Side-chain edits in a minibinder against a signal transduction histidine kinase

The target is a signal transduction histidine kinase from Alphaproteobacteria, possibly a single domain of it.

Target sequence: MGFDLHGRAVLVVEDDFYLADDTRQFLEDAGAEVLGPVSAAEEALSLLEIRRPDCAVVDVNLGAGPSFGLASALQARGIPFVFLTGYDRDIVPAEFRDVPCLQKPVDPGKVVGAIVTLESGARNYSKK

Starting binder sequence: SPLVHFLVRVRPADSDRWRSYVVKVPADAGDGDPAARRLRGTVEAIEEEDGVPTLTVRPGDYIVEASAKGKVPLSVLFRAAARVLRRLQ

All structures and binding changes described here are computational predictions rather than experimental observations.

The first variant changes binder Val22 to Thr and Lys69 to Ala, and it scores far below the starting design, our initial parent sequence. Thr22 still lies against target Val38 and Leu47, but brings a hydroxyl to that nonpolar surface. Ala69, in a loop, trades lysine's contact with target Glu49 for one with Ile50. Either edit could be responsible, and gains elsewhere, including a salt bridge from binder Lys24 to target Glu43, do not compensate.

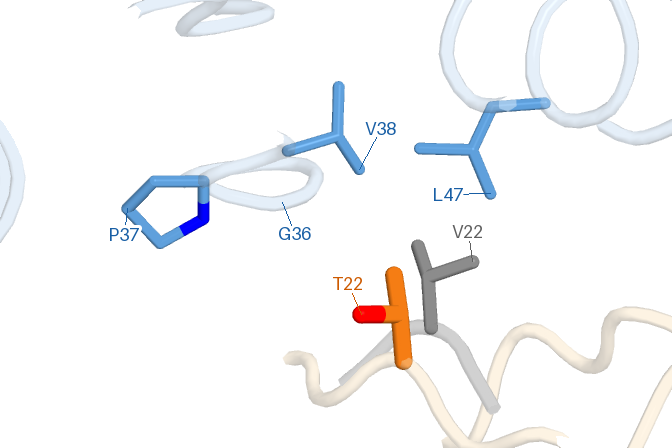
Val22 to Thr beside target Val38 and Leu47, with the old side chain gray, the new one orange and target residues blue. In every panel, a dashed line is a polar contact in that particular model; the discussion ignores those that don't recur across predictions.

Changing binder Leu7 to Pro and Lys69 to Gln gives a large predicted loss. In the parent sequence, Leu7 rests on target Ile50 and Arg51 while Lys69 meets target Glu49; the variant cannot be placed reliably on the target. Proline lacks a backbone amide hydrogen and may disrupt the first strand, though the two edits cannot be separated.

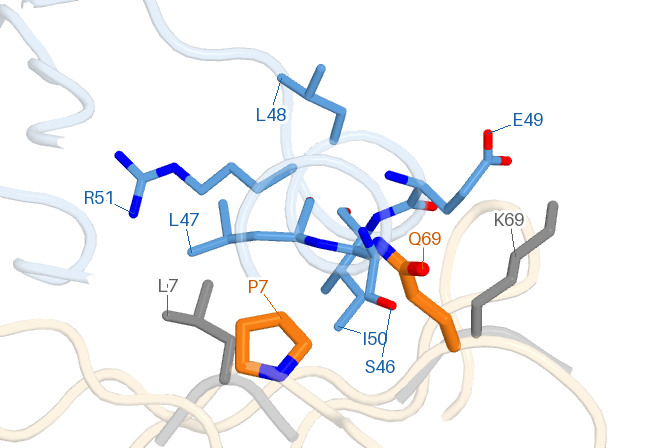
Leu7 to Pro and Lys69 to Gln, overlaid on the parent's pose near target Glu49, Ile50 and Arg51.

Binder Leu7 to Glu with Ser20 to Gln is predicted to destabilize the complex severely. No dependable binding mode emerges. Glutamate would put a charge beside target Ile50, and the longer glutamine might not reproduce serine's hydrogen bond to target Glu33 or its fit against Leu35.

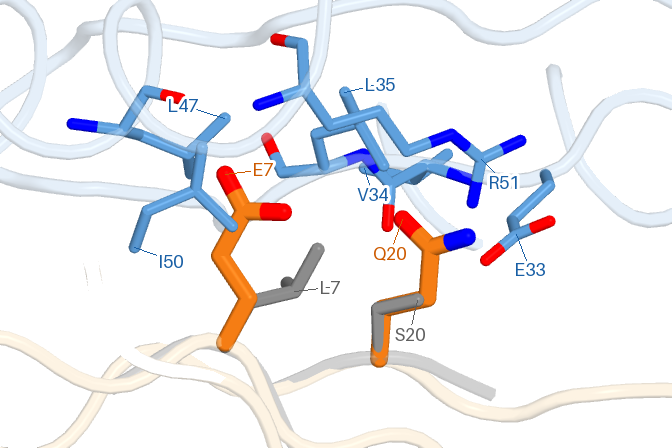
Leu7 to Glu and Ser20 to Gln, overlaid on the parent's pose near target Glu33, Leu35, Ile50 and Arg51.

With binder Val52 to Met and Ala68 to Leu, predicted affinity is much lower. Met52 leans on target Ile50 as valine does, and Leu68, like alanine, only grazes it. The extra bulk may be hard to accommodate, but the contacts do not explain the loss.

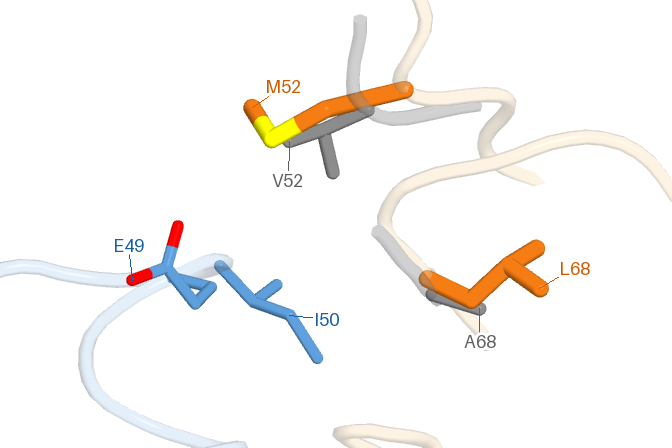
Val52 to Met and Ala68 to Leu, with target Glu49 and Ile50.

Binder Pro12 to Asp leaves predicted affinity essentially unchanged. Neither residue makes a lasting contact with the target from this spot on the first strand, and the edit is not kept.

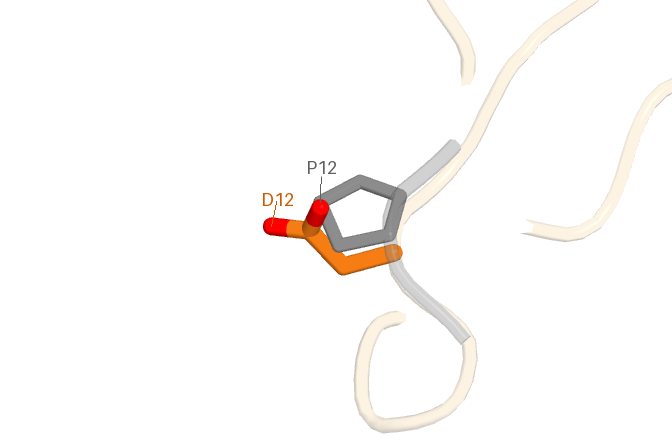
Pro12 to Asp, with no target residue near enough to draw.

Binder His5 to Met is predicted to stabilize the complex. Histidine, on the first strand, touches target Glu43 and Ser46 and hydrogen-bonds to the serine. Methionine gives up that bond but keeps both neighbours and also reaches target Leu47, suggesting that nonpolar packing on this helix is worth more than the polar interaction. Elsewhere, binder Leu7 picks up target Leu47, binder Arg17 meets target His6, and binder Lys24 pairs with target Glu43, while binder Ser20 leaves target Leu35. This variant becomes the parent sequence.

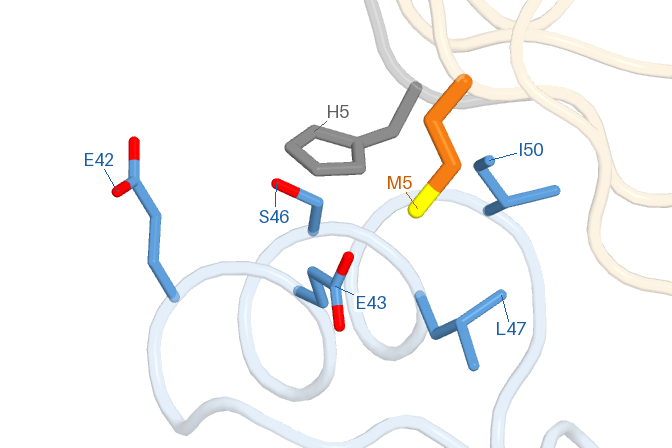
His5 to Met, with target Glu43, Ser46 and Leu47.

Taking binder Met5 to Asp produces a steep predicted loss. Methionine's fit against target Glu43, Ser46 and Leu47 gives way to an uncertain docking arrangement. A short carboxylate would probably cover the leucine poorly and repel the glutamate.

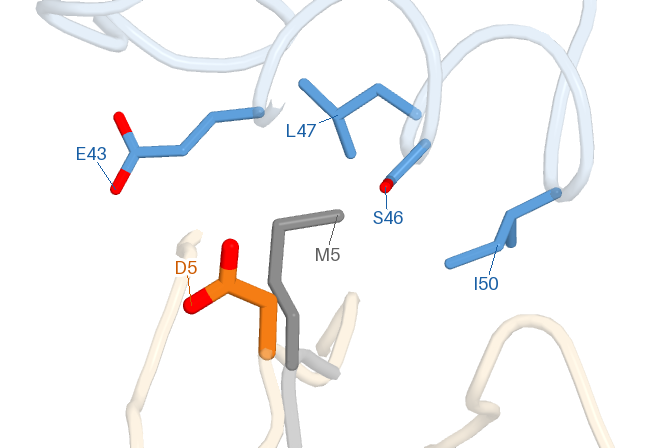
Met5 to Asp, overlaid on the parent's pose near target Glu43, Ser46 and Leu47.

The variant combining Leu7 to Tyr and Lys24 to Arg is expected to be a much weaker binder. Leu7 in the parent sequence nestles among target Leu35, Leu47, Ile50 and Arg51. Tyrosine adds hydrogen bonds to target Glu33 and Arg51 but loses Ile50, while binder Arg24 preserves the salt bridge to target Glu43. Binder Met5 also parts from target Glu43, and binder Val22 from target Leu47, so the larger side chains may be unsettling nearby packing.

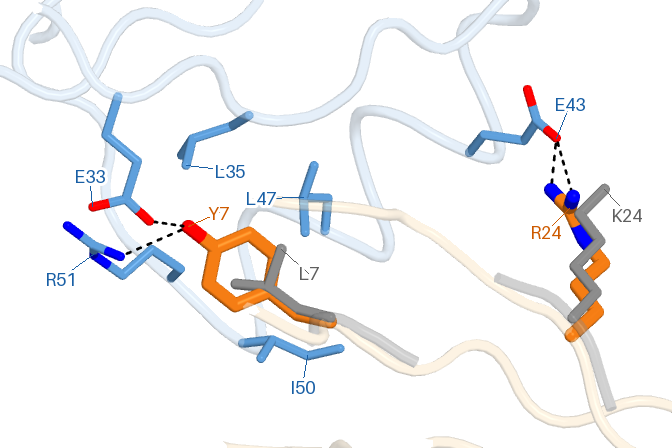
Leu7 to Tyr and Lys24 to Arg, with target Glu33, Glu43, Leu47, Ile50 and Arg51.

Pairing binder Leu7 to Tyr with Lys69 to Met scores far below the parent sequence. The modelled placement is too uncertain to read new contacts from. The ring may crowd leucine's site, and methionine removes a positive charge near target Glu49, but their shares of the loss are unknown.

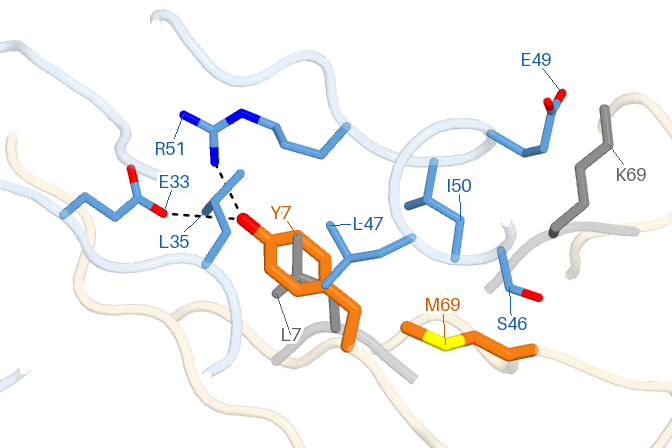
Leu7 to Tyr and Lys69 to Met, with target Leu35, Leu47, Glu49, Ile50 and Arg51.

For binder Arg9 to Tyr, predicted affinity is sharply lower. Arginine, on the first strand, forms a salt bridge with target Glu33 despite the nearby positive charge of target Arg51; tyrosine merely lies against the glutamate. Binder Trp18 loses its contact with target Glu33, binder Ser20 shifts its hydrogen bond from that residue to the backbone of target Val34, and binder Arg17 leaves target His6. The salt bridge seems to organize this region.

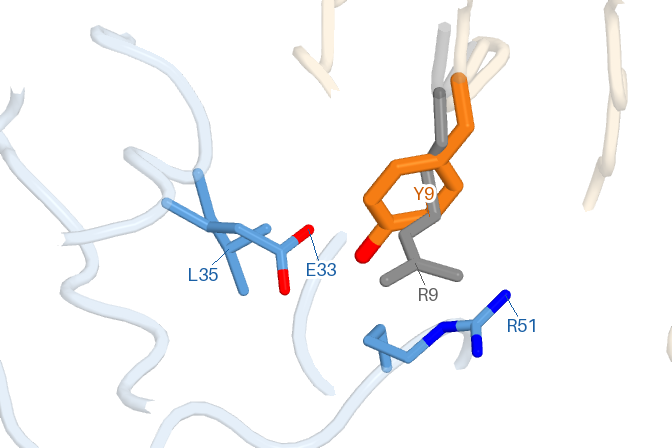
Arg9 to Tyr, with target Glu33, Leu35 and Arg51.

Binder Leu7 to Tyr on its own is predicted to destabilize the complex greatly. The hydrogen bonds to target Glu33 and Arg51 appear again, but packing against Ile50 and Arg51 goes, as does binder Met5's contact with target Glu43. Tyrosine is therefore sufficient for a large predicted loss, probably because polar bonds cannot replace leucine's compact fit.

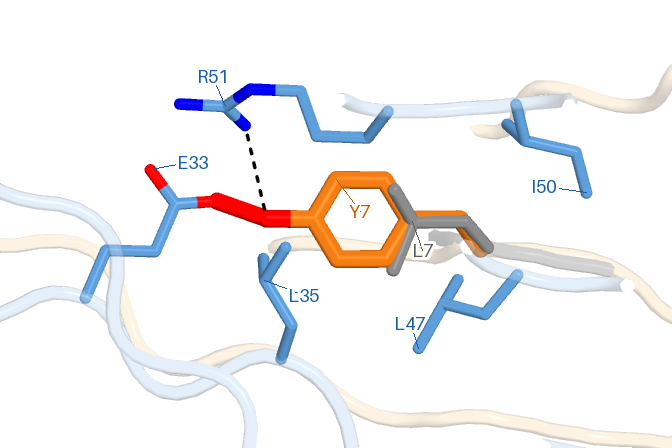
Leu7 to Tyr, with target Glu33, Leu35, Leu47, Ile50 and Arg51.

Together, binder Arg9 to Asn and Arg19 to Lys bring a large predicted loss. Asn9 is neutral and hardly reaches target Glu33 or Arg51. Lys19, on the second strand, loses arginine's packing and salt bridge with target Glu28 yet stays near the like-charged target Arg24. Both broken ion pairs plausibly contribute.

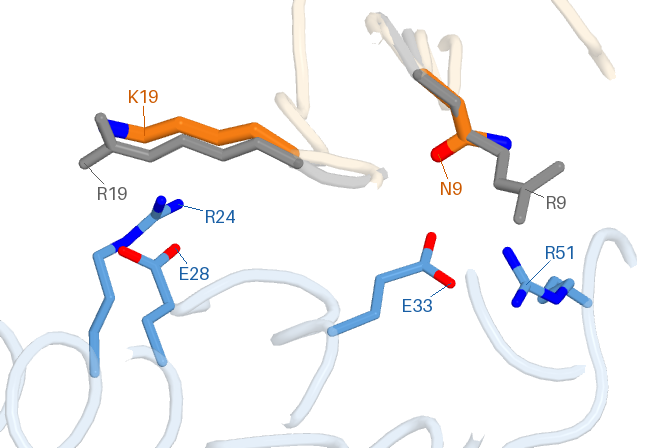
Arg9 to Asn and Arg19 to Lys, with target Arg24, Glu28, Glu33 and Arg51.

With Leu7 to Arg, the design is expected to be a far weaker binder. It finds no well-defined position on the target. Arginine would bring a charge into the patch formed by target Leu35, Leu47 and Ile50, next to the already positive Arg51, which is likely costly.

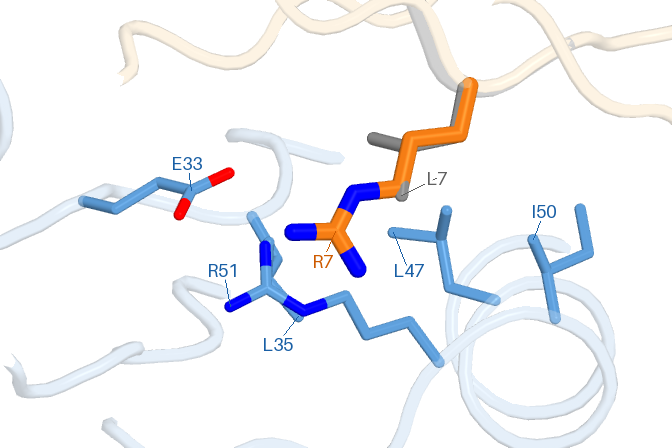
Leu7 to Arg, overlaid on the parent's pose near target Leu35, Leu47, Ile50 and Arg51.

Binder Arg17 to Thr scores below the parent sequence. Arginine extends from a loop to touch and hydrogen-bond with target His6, whereas threonine, presumably too short, holds no persistent contact. Target Ile50 also exchanges binder Leu7 for Met5, and a new salt bridge from binder Lys69 to target Glu49 does not make up the difference.

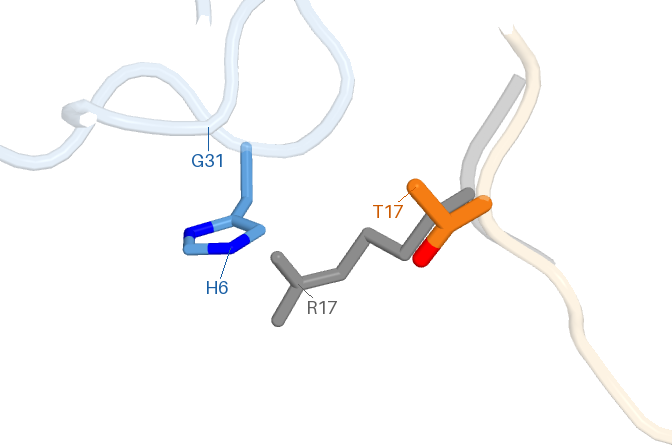
Arg17 to Thr, with target His6 and Gly31.

Changing binder Met5 to Leu and Phe6 to Leu yields a predicted gain. Leu5 covers target Glu43, Ser46 and Leu47 just as methionine does, and position 6 has no consistent target contact before or after, so the contacts leave the gain unexplained. Less flexibility at position 5 or an effect of position 6 on the fold could be involved. Both edits enter the parent sequence.

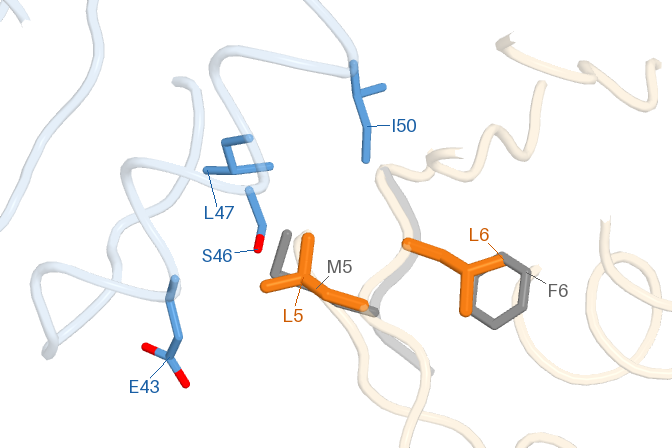
Met5 to Leu and Phe6 to Leu, with target Glu43, Ser46, Leu47 and Ile50.

After binder Arg9 to His, predicted affinity is much lower. Histidine offers target Glu33 a hydrogen bond in place of the salt bridge, and binder Trp18 loses touch with that glutamate. Like tyrosine and asparagine, histidine is largely uncharged, which suggests this site needs arginine's charge and reach.

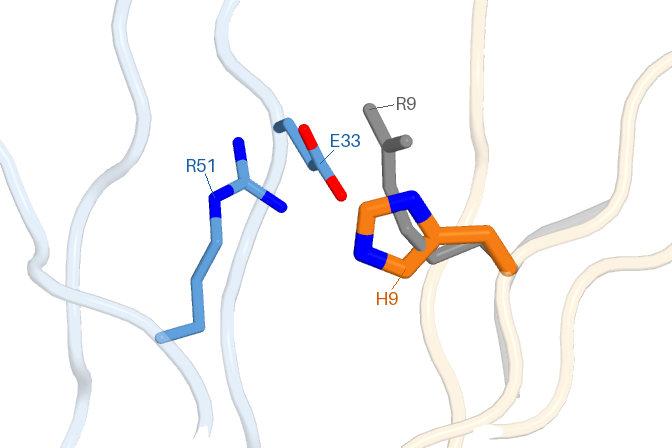
Arg9 to His, with target Glu33 and Arg51.

Binder Lys24 to His with Phe78 to Leu scores about level with the parent sequence. His24, on the second strand, replaces the packing and salt bridge at target Glu43 with a hydrogen bond, while position 78, in the second helix, has no regular target contact either way. This ion pair appears replaceable, unless the edits offset each other. Neither is kept.

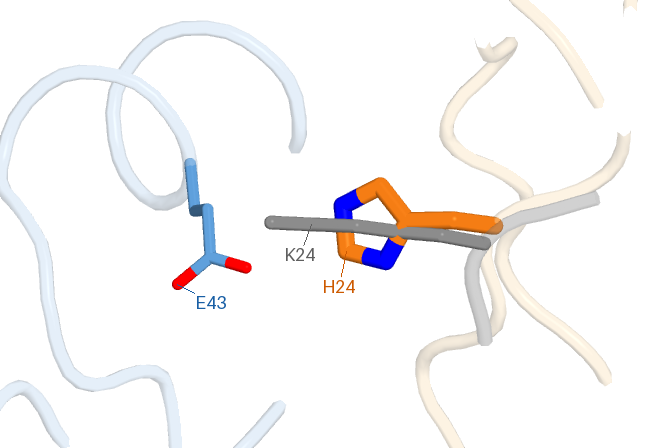
Lys24 to His, with target Glu43.

The best design overall carries His5 to Leu, reached by way of Met, and Phe6 to Leu. It is expected to be a much stronger binder than the starting design, and its interface is modelled with confidence.

Final binder sequence: SPLVLLLVRVRPADSDRWRSYVVKVPADAGDGDPAARRLRGTVEAIEEEDGVPTLTVRPGDYIVEASAKGKVPLSVLFRAAARVLRRLQ

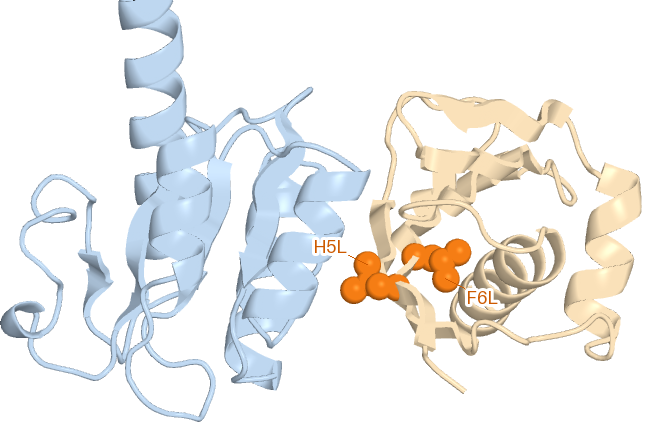
The final complex, with the target pale blue, the binder pale orange and side chains that differ from the start as orange spheres.

Against this target, the predictions favor a sheet that presents aliphatic side chains to the surface around target Leu35, Val38, Leu47 and Ile50. Binder position 5 does best with a nonpolar residue, either Met or, better still when accompanied by Leu6, Leu. Position 7 favors Leu, and Val22 and Val52 complete the patch, though the valines are changed only in paired edits.

Around that core, the predictions favor long, positive side chains on the binder: Arg9 facing target Glu33, supported by binder Trp18 and Ser20, and Arg17 reaching target His6. Paired edits also suggest keeping binder Arg19 by target Glu28 and binder Lys69 by target Glu49, while binder positions 12, 24 and 78 appear more tolerant. The changes to avoid, by these predictions, are an acid at binder position 5, a charge, tyrosine or probably proline at position 7, and any exchange of Arg9's salt bridge for a neutral contact.